# Substitutions in a minibinder against hydroxyacylglutathione hydrolase 1

The target was hydroxyacylglutathione hydrolase 1 from *Vibrio vulnificus*.

Target sequence: MSLSITHEKSLIDNYIWILFDKSKAIVIDPGESEKIINFLDKNNLTLEFIFLTHGHCDHTKGVFSLKEKFPNASLFVPIGLELGLGESIIKEGDELNLLNSTFNVLELPGHTDNHIGIMYKDNLFCGDVLFSAGCGRVGSNYKDMYLSLKKIKSMDDKTKIYFSHEYTLDNLKFAHYIDPKNKNIINYIEVFKEKPDTVSAPTTLLLEKEINPFLRLSENIDIKNKINNEFDAFVYLRKLKDKFNSI

Starting binder sequence: MFEELLEELKKENGVEDDPDYKEFEKEFKEFYKEVAEAFGFEDDKEIFKELYQITLDNFLDKKKQ

The predicted pose of the binder on its target:
């Protein structure tokens, strides 16, 4: 039996992911509560489980109201996140059986030092670590983020990537700068020009290996003959993206 | 080398009177030069024009926010 997967948009560009069967739901990174409660009421769903990938407020702010409305919902959080709501800590290698389905926990630090991802079948909910055509800003350290991205890159190409922000067009603009003849990037930019409200999540790891500069470091290892290892290429590229954003 | 093209693009986009444009152009030129050197771009005016337009569009969109 497969769960249905949908989203609600929150704030400016956040995705709140909702997995559900006929009667029960799981929510991932609820940055607000009102749209979630309305979705659940409309579909006659009881909120059973809440996952937080990390502690930033645009991913967690809705949890307090959701726990008030659904006090029996189990709240799963990474190590070090303390909300005072009876939360359960989850960590690398944990396997949870929820709604008759298997969920696997991965640690994906770098954006924050305790960031996690959730795997359900071929669906990875990775919060703010990997985006389409990009990756998250480094908040803890570059080595962690680099290794987290390598962990994701090593997964099966059919893996669907459910990121928590709609940054794809902005990321494609930078990707175009560093790979200006890549027609997949050019064509994807045109999709957004024709339909600005395009929903780009989920993406696939296969597609990201064709367009995402942070997953193509090996293809660019000899950047200007100054960088001769993949980690230094990652650091250079991540800092270059931040500079691009400041223009 | 590309200064004539920059003047054409500035006029085509109608940004002569934007008080922040001079700083934008300086930042764009510095960034383009770094990326072109880092990734070994051939001297290609069409690529330069495309990257200018993407950067300018992003700059203008930020001002509307």
């Amino acid at each position: 039996m497969s769960l249905s997967i949908t989203h609600e948009k929150s704030l400016i560009d956040n995705y709140i992911w909702i997995l559900f069967d006929k009667s029960k739901a799981i929510v991932i990174d609820p940055g607000e509560s009102e749209k979630i409660i309305n979705f659940l009421d409309k579909n006659n769903l009881t909120l059973e489980f809440i996952f937080l990938t990390h502690g930033h407020c645009d991913h967690t702010k809705g949890v307090f109201s959701l726990k008030e409305k659904f006090p029996n919902a189990s709240l799963f959080v990474p190590i070090g996140l303390e909300l005072g709501l009876g939360e359960s800590i989850i960590k690398e290698g944990d396997e949870l059986n929820l709604l008759n389905s298997t969920f696997n926990v991965l640690e994906l630090p770098g954006h924050t030092d305790n960031h996690i991802g959730i795997m359900y079948k071929d669906n990875l909910f990775c919060g703010d670590v990997l985006f389409s055509a990009g990756c998250g800003r480094v908040g803890s350290n570059y080595k962690d983020m680099y290794l987290s991205l390598k962990k994701i890159k090593s997964m099966d190409d059919k893996t669907k990537i459910y990121f928590s922000h709609e940054y794809t067009l902005d990321n494609l603009k930078f990707a175009h700068y560093i790979d200006p003849k890549n027609k997949n990037i050019i064509n994807y930019i045109e999709v957004f020009k024709e339909k600005p409200d395009t929903v780009s999540a989920p993406t696939t790891l296969l597609l990201e290996k064709e367009i995402n500069p942070f997953l193509r470091l090996s293809e660019n290892i000899d950047i200007k003959n100054k960088i001769n290892n993949e980690f230094d290429a990652f650091v250079y590229l991540r800092k270059l993206k931040d500079k691009f954003n400041s223009i | 080398m590309f200064e004539e093209l920059l003047e054409e693009l500035k006029k085509e986009n109608g940004v002569e009177d934007d008080p922040d444009y001079k700083e934008f152009e300086k930042e764009f030129k510095e960034f383009y030069k770094e990326v072109a050197e880092a990734f070994g771009f051939e001297d290609d005016k069409e690529i330069f024009k495309e990257l200018y337009q993407i950067t300018l569009d992003n700059f203008l969109d930020k001002k509307k926010q």

All structures and binding outcomes described here were computed rather than measured.

## Lys62 to Tyr

With Lys62 changed to Tyr in the binder, predicted binding held roughly steady. Lys62, in helix 3, had hydrogen-bonded to the backbone of target Asn245 and Ile247, whereas the tyrosine found no lasting partner. Those bonds may have contributed little, or new packing elsewhere may have offset their loss. The starting design remained the template, the best binder so far and the basis for the next mutant.

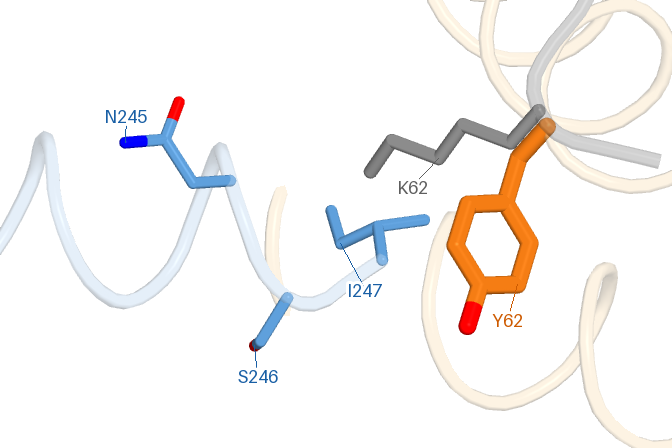
Lys62 to Tyr beside target Asn245, Ser246 and Ile247, with the old side chain gray, the new one orange and target residues blue. Only one of the repeated predictions is pictured each time, with dashes for its possible hydrogen bonds; only those that persist from model to model count as bonds in the text.

## Ile47 to Phe and Ile54 to Asp

The predicted consequence of Ile47 to Phe with Ile54 to Asp was a large loss of binding. In helix 3 of the template, Ile47 rested on target Pro180, and Ile54 on target Lys173 and His176. The mutant could not be placed reliably on the target. Extra bulk at one packing site or a charge at the other could have been responsible.

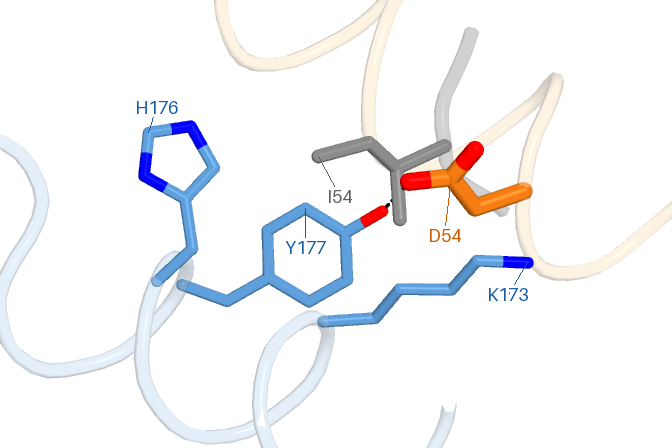
Ile54 to Asp near target Lys173, His176 and Tyr177.

## Val35 to Ile and Glu42 to Asp

The binder with Val35 to Ile and Glu42 to Asp was expected to bind less avidly than the template. It adopted a different pose, in which position 35 of helix 2 left target Tyr177, Ile178 and Leu240 for Tyr236 and Lys239. Loop position 42 made no stable contact in either form. Crowding by the larger isoleucine was therefore a plausible cause, although it was not tested alone.

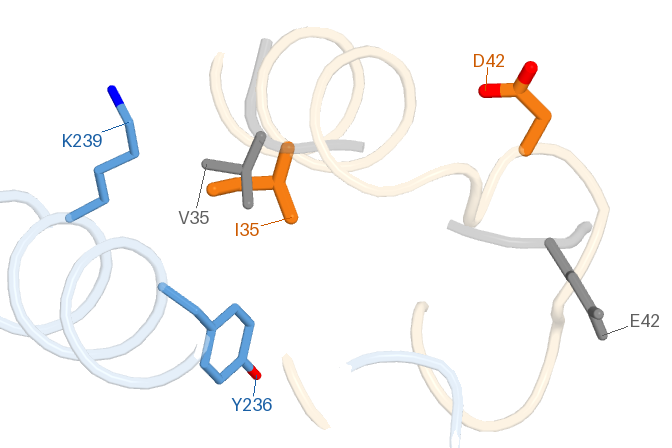
Val35 to Ile and Glu42 to Asp with target Tyr236 and Lys239, the old binder overlaid on the new pose.

## Thr55 to Trp

The Thr55 to Trp mutant was predicted to bind far less avidly than the template. Thr55, in helix 3, had hydrogen-bonded to target Tyr177 and lain against target Ile247. No dependable binding arrangement emerged with tryptophan, suggesting that the site could not accommodate its large indole ring.

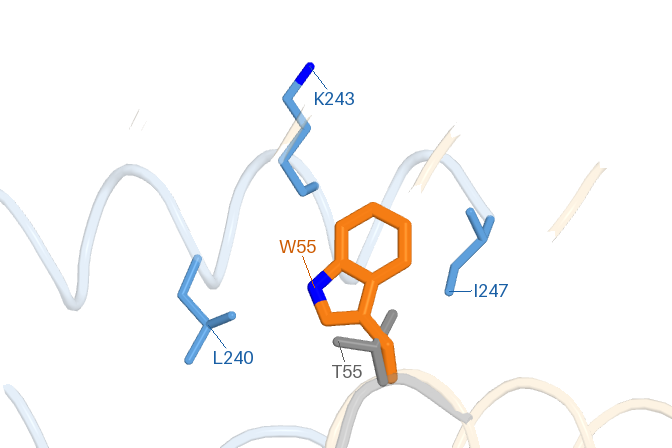
Thr55 to Trp with target Leu240, Lys243 and Ile247, the old binder overlaid on the new pose.

## Phe31 to Val

With Phe31 to Val in place, the binder underperformed the template in predicted binding. From helix 2, Phe31 had spanned target Tyr177, Leu240, Lys243, Phe244 and Ile247, of which valine reached only Tyr177 and Ile247. Binder Phe28 and Tyr32 gained contacts with target Tyr177, but apparently could not replace an aromatic ring covering this broad, mostly nonpolar patch.

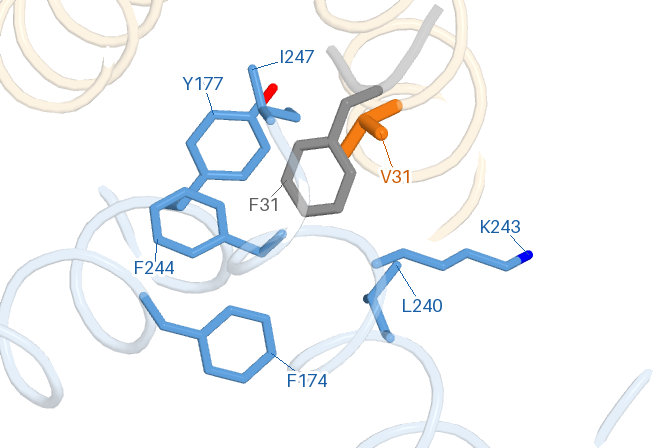
Phe31 to Val among target Phe174, Tyr177, Leu240, Lys243, Phe244 and Ile247.

## Ala38 to Val and Thr55 to Glu

Under Ala38 to Val and Thr55 to Glu, modelled binding was far worse. Ala38, in helix 2, had fitted against target Lys224 and Tyr236 and shared a backbone hydrogen bond with Lys224. The mutant gave no trustworthy model of the complex. Both substitutions enlarged small interface residues, and the glutamate added a charge where Thr55 had met target Tyr177 and Ile247, so either could have contributed.

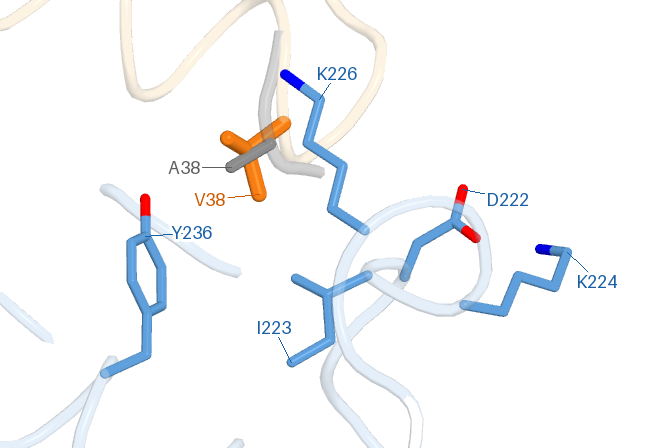
Ala38 to Val near target Asp222, Ile223, Lys224, Lys226 and Tyr236.

## Asn58 to Arg

On changing Asn58 to Arg, predicted binding improved. Asn58, in helix 3, had only grazed target Lys173. Arginine formed a salt bridge with target Asp170, packed against it and target Phe244, and hydrogen-bonded to the target backbone at Phe244 and Asn245. Its length and positively charged tip probably helped by linking two segments of the target. This mutant became the template.

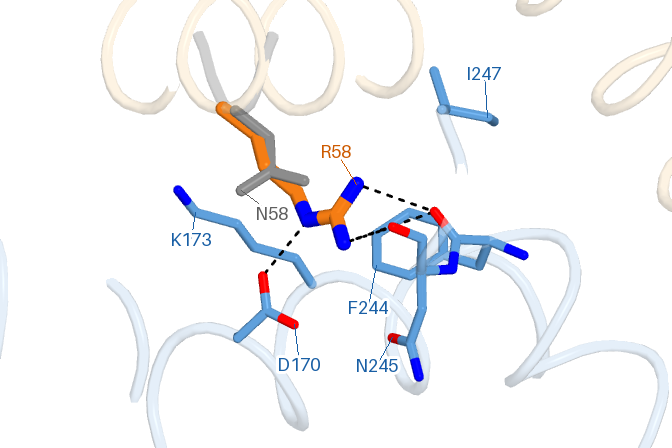
Asn58 to Arg with target Asp170, Lys173, Phe244, Asn245 and Ile247.

## Ala38 to Val

The computed effect of Ala38 to Val alone was a probable loss of binding relative to the new template. Valine lay against target Tyr236 just as alanine had, and binder Glu34 gained packing on the same tyrosine. The contacts offered no clear explanation, and alanine was retained.

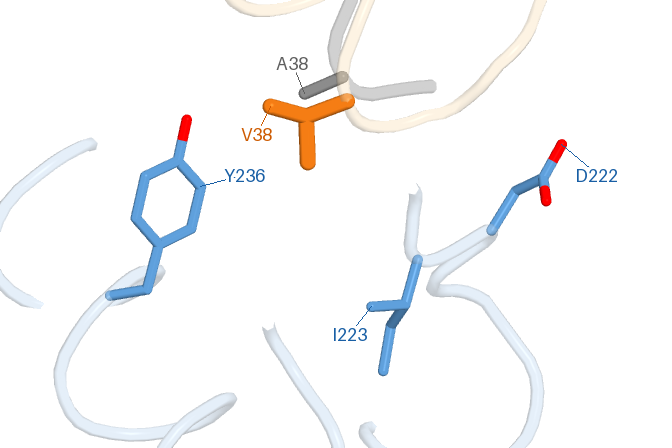
Ala38 to Val beside target Asp222, Ile223 and Tyr236.

## Leu51 to His

The binder with Leu51 to His was, by prediction, probably less avid than the template. Leu51, in helix 3, had covered target His176 and Tyr177. Histidine packed against and hydrogen-bonded to Tyr177 but gave up His176, while binder Ile54 shifted from target Lys173 and His176 to Phe244. The added polar bond may not have repaid this rearrangement.

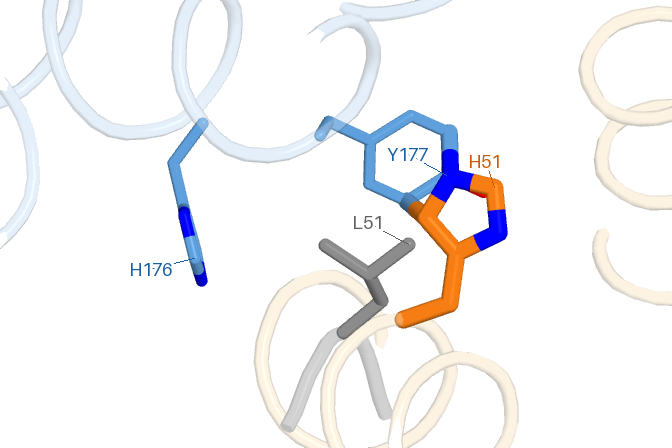
Leu51 to His against target His176 and Tyr177.

## Val35 to Leu and Leu51 to Phe

The mutant combining Val35 to Leu and Leu51 to Phe was expected to bind far less avidly than the template. Both positions kept their target partners, Tyr177 and Leu240 for position 35, and His176 and Tyr177 for position 51. However, binder Ala38 and Phe39 lost their packing on target Tyr236, and binder Phe41 left target Pro180. One or both larger side chains may have pushed neighbouring parts of the interface apart.

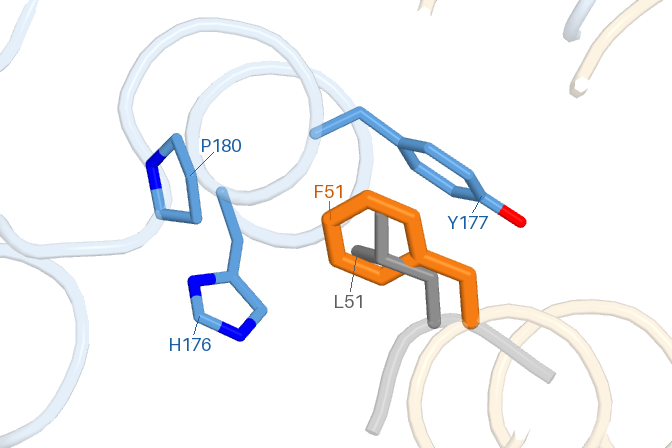
Leu51 to Phe near target His176, Tyr177 and Pro180.

## Glu37 to Phe and Ala38 to Glu

With Glu37 to Phe and Ala38 to Glu in helix 2, the binder probably fell short of the template in computed affinity. Position 37 remained marginal, so its new ring found little to cover. Glu38 formed a salt bridge with target Lys226 and a backbone hydrogen bond with target Lys224, but neither it nor binder Phe39 retained packing on target Tyr236. Polar contacts with a target loop seemed a poor exchange for that packing.

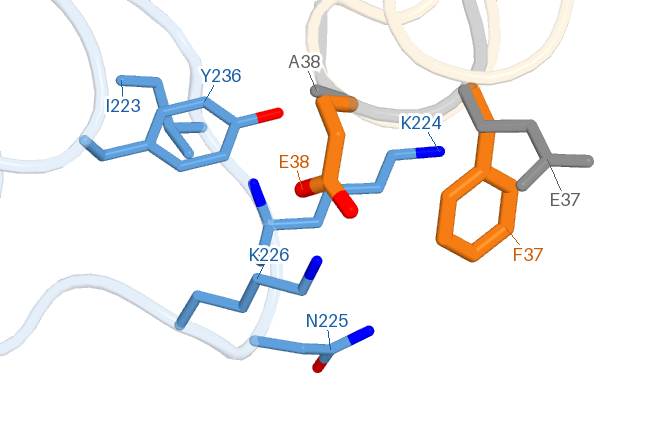
Ala38 to Glu and Glu37 to Phe with target Ile223, Lys224, Asn225, Lys226 and Tyr236.

## Leu51 to Lys and Thr55 to Glu

Under Leu51 to Lys and Thr55 to Glu, predicted binding was much worse. Lys51 hydrogen-bonded to the backbone of target His176, and Glu55 preserved the contacts with target Tyr177 and Ile247. Yet binder Phe24, Phe31 and Phe39 lost their packing on target Ile247, Phe174 and Tyr236, respectively. Drawing charged groups out of water onto this largely nonpolar surface may have been costly. Both mutants containing Glu55 fared very poorly, though neither isolated its effect.

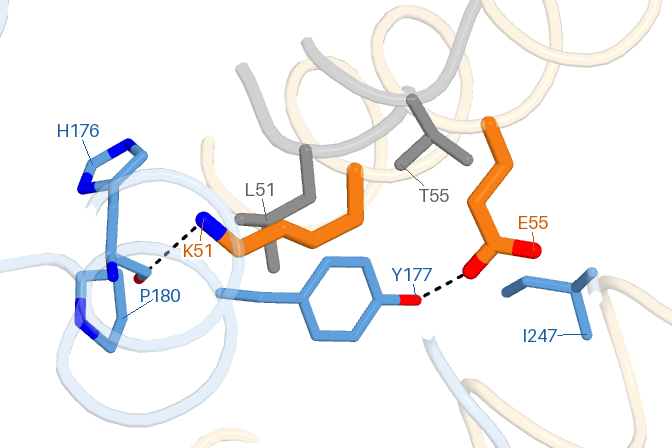
Leu51 to Lys and Thr55 to Glu with target His176, Tyr177, Pro180 and Ile247.

## Glu27 to Lys

When Glu27 was changed to Lys, modelled binding improved. This helix 2 position kept its packing against target Ile247 and added a hydrogen bond to the backbone of target Ser246. Unlike glutamate, lysine can donate a hydrogen bond to a backbone carbonyl, which plausibly explained the gain. Lys27 joined Arg58 in the template.

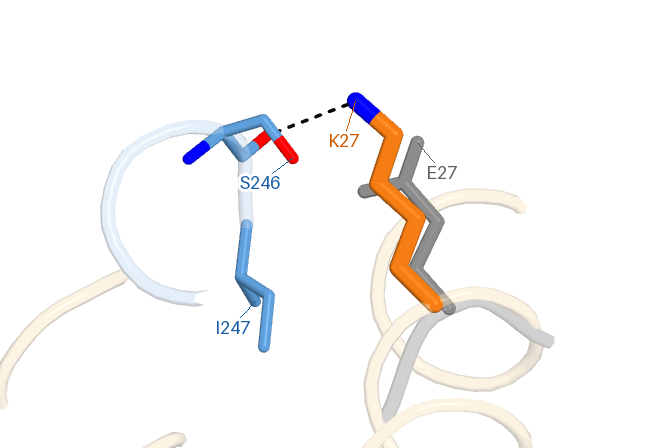
Glu27 to Lys beside target Ser246 and Ile247.

## Tyr32 to His and Leu51 to Gly

The predicted result of Tyr32 to His with Leu51 to Gly was a slight gain in binding. In helix 2, His32 hydrogen-bonded to target Tyr177, which Tyr32 had merely brushed, while Gly51 surrendered nearly all of the leucine's packing. Binder Glu50 gained a hydrogen bond to target His176, and binder Glu34 and Ile54 gained packing on target Tyr236 and Phe244, respectively. Against this, binder Thr55 lost its hydrogen bond to target Tyr177, and binder Phe41 left target Pro180. The new contacts may have narrowly outweighed the losses, but neither substitution could be credited alone. Both were carried into the template.

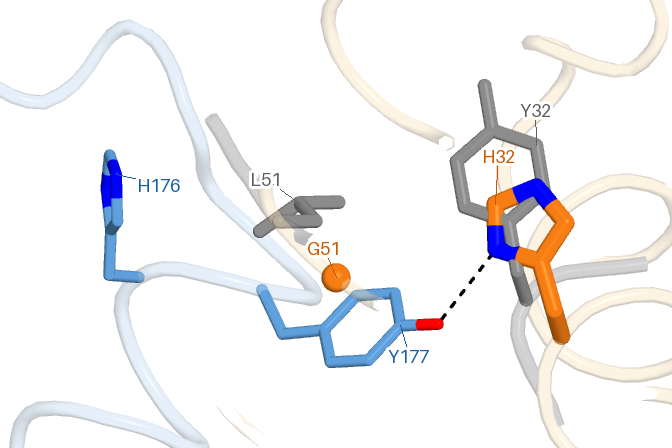
Leu51 to Gly and Tyr32 to His around target His176 and Tyr177.

## Lys45 to Glu

The binder with Lys45 to Glu was expected to bind about as avidly as the template. Neither side chain at this helix 3 position engaged the target consistently, which probably explained why reversing the charge mattered so little. The substitution was not kept.

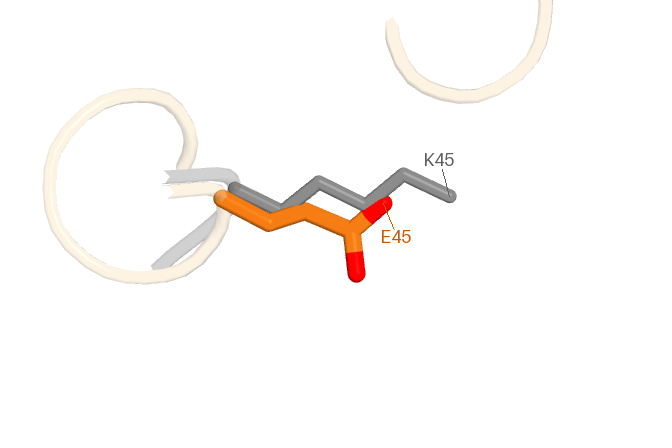
Lys45 to Glu, with no target residue near enough to be drawn.

## The best design and the target's preferences

The best design overall combined Glu27 to Lys, Tyr32 to His, Leu51 to Gly and Asn58 to Arg. It was predicted to bind far better than the starting binder, through a confidently modelled interface.

Final binder sequence: MFEELLEELKKENGVEDDPDYKEFEKKFKEFHKEVAEAFGFEDDKEIFKEGYQITLDRFLDKKKQ

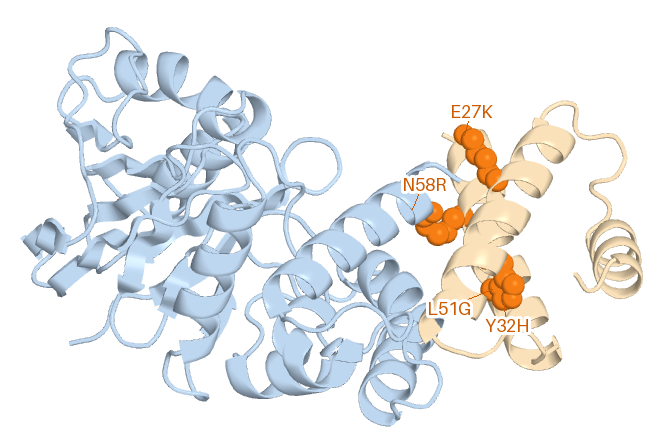
The whole final complex, with the target pale blue, the binder pale orange and side chains differing from the start as orange spheres.

The predictions favored a largely nonpolar face on helices 2 and 3. At its centre, an aromatic residue at binder position 31 covered the target patch around Tyr177, Leu240, Phe244 and Ile247, supported by compact residues: valine at 35, threonine at 55 and probably alanine at 38. Binder Phe24, Phe39, Ile47 and Ile54 extended the hydrophobic contact.

Around this core, the models favored long, positively charged side chains with partners in reach, namely Arg58 for target Asp170 and the Phe244 backbone, and Lys27 for the backbone of target Ser246. Binder Glu34 supplied a salt bridge to target Lys243, and His32 with Gly51 offered a small joint advantage. Positions 45 and 62 tolerated the substitutions tried.

The predictions argued against shrinking Phe31, placing a bulky ring at 55 and, less certainly, enlarging Ala38 or putting histidine at 51. On the evidence of paired substitutions only, they also disfavored added bulk at 35, 47 and 51, and charged side chains at 51, 54 and 55.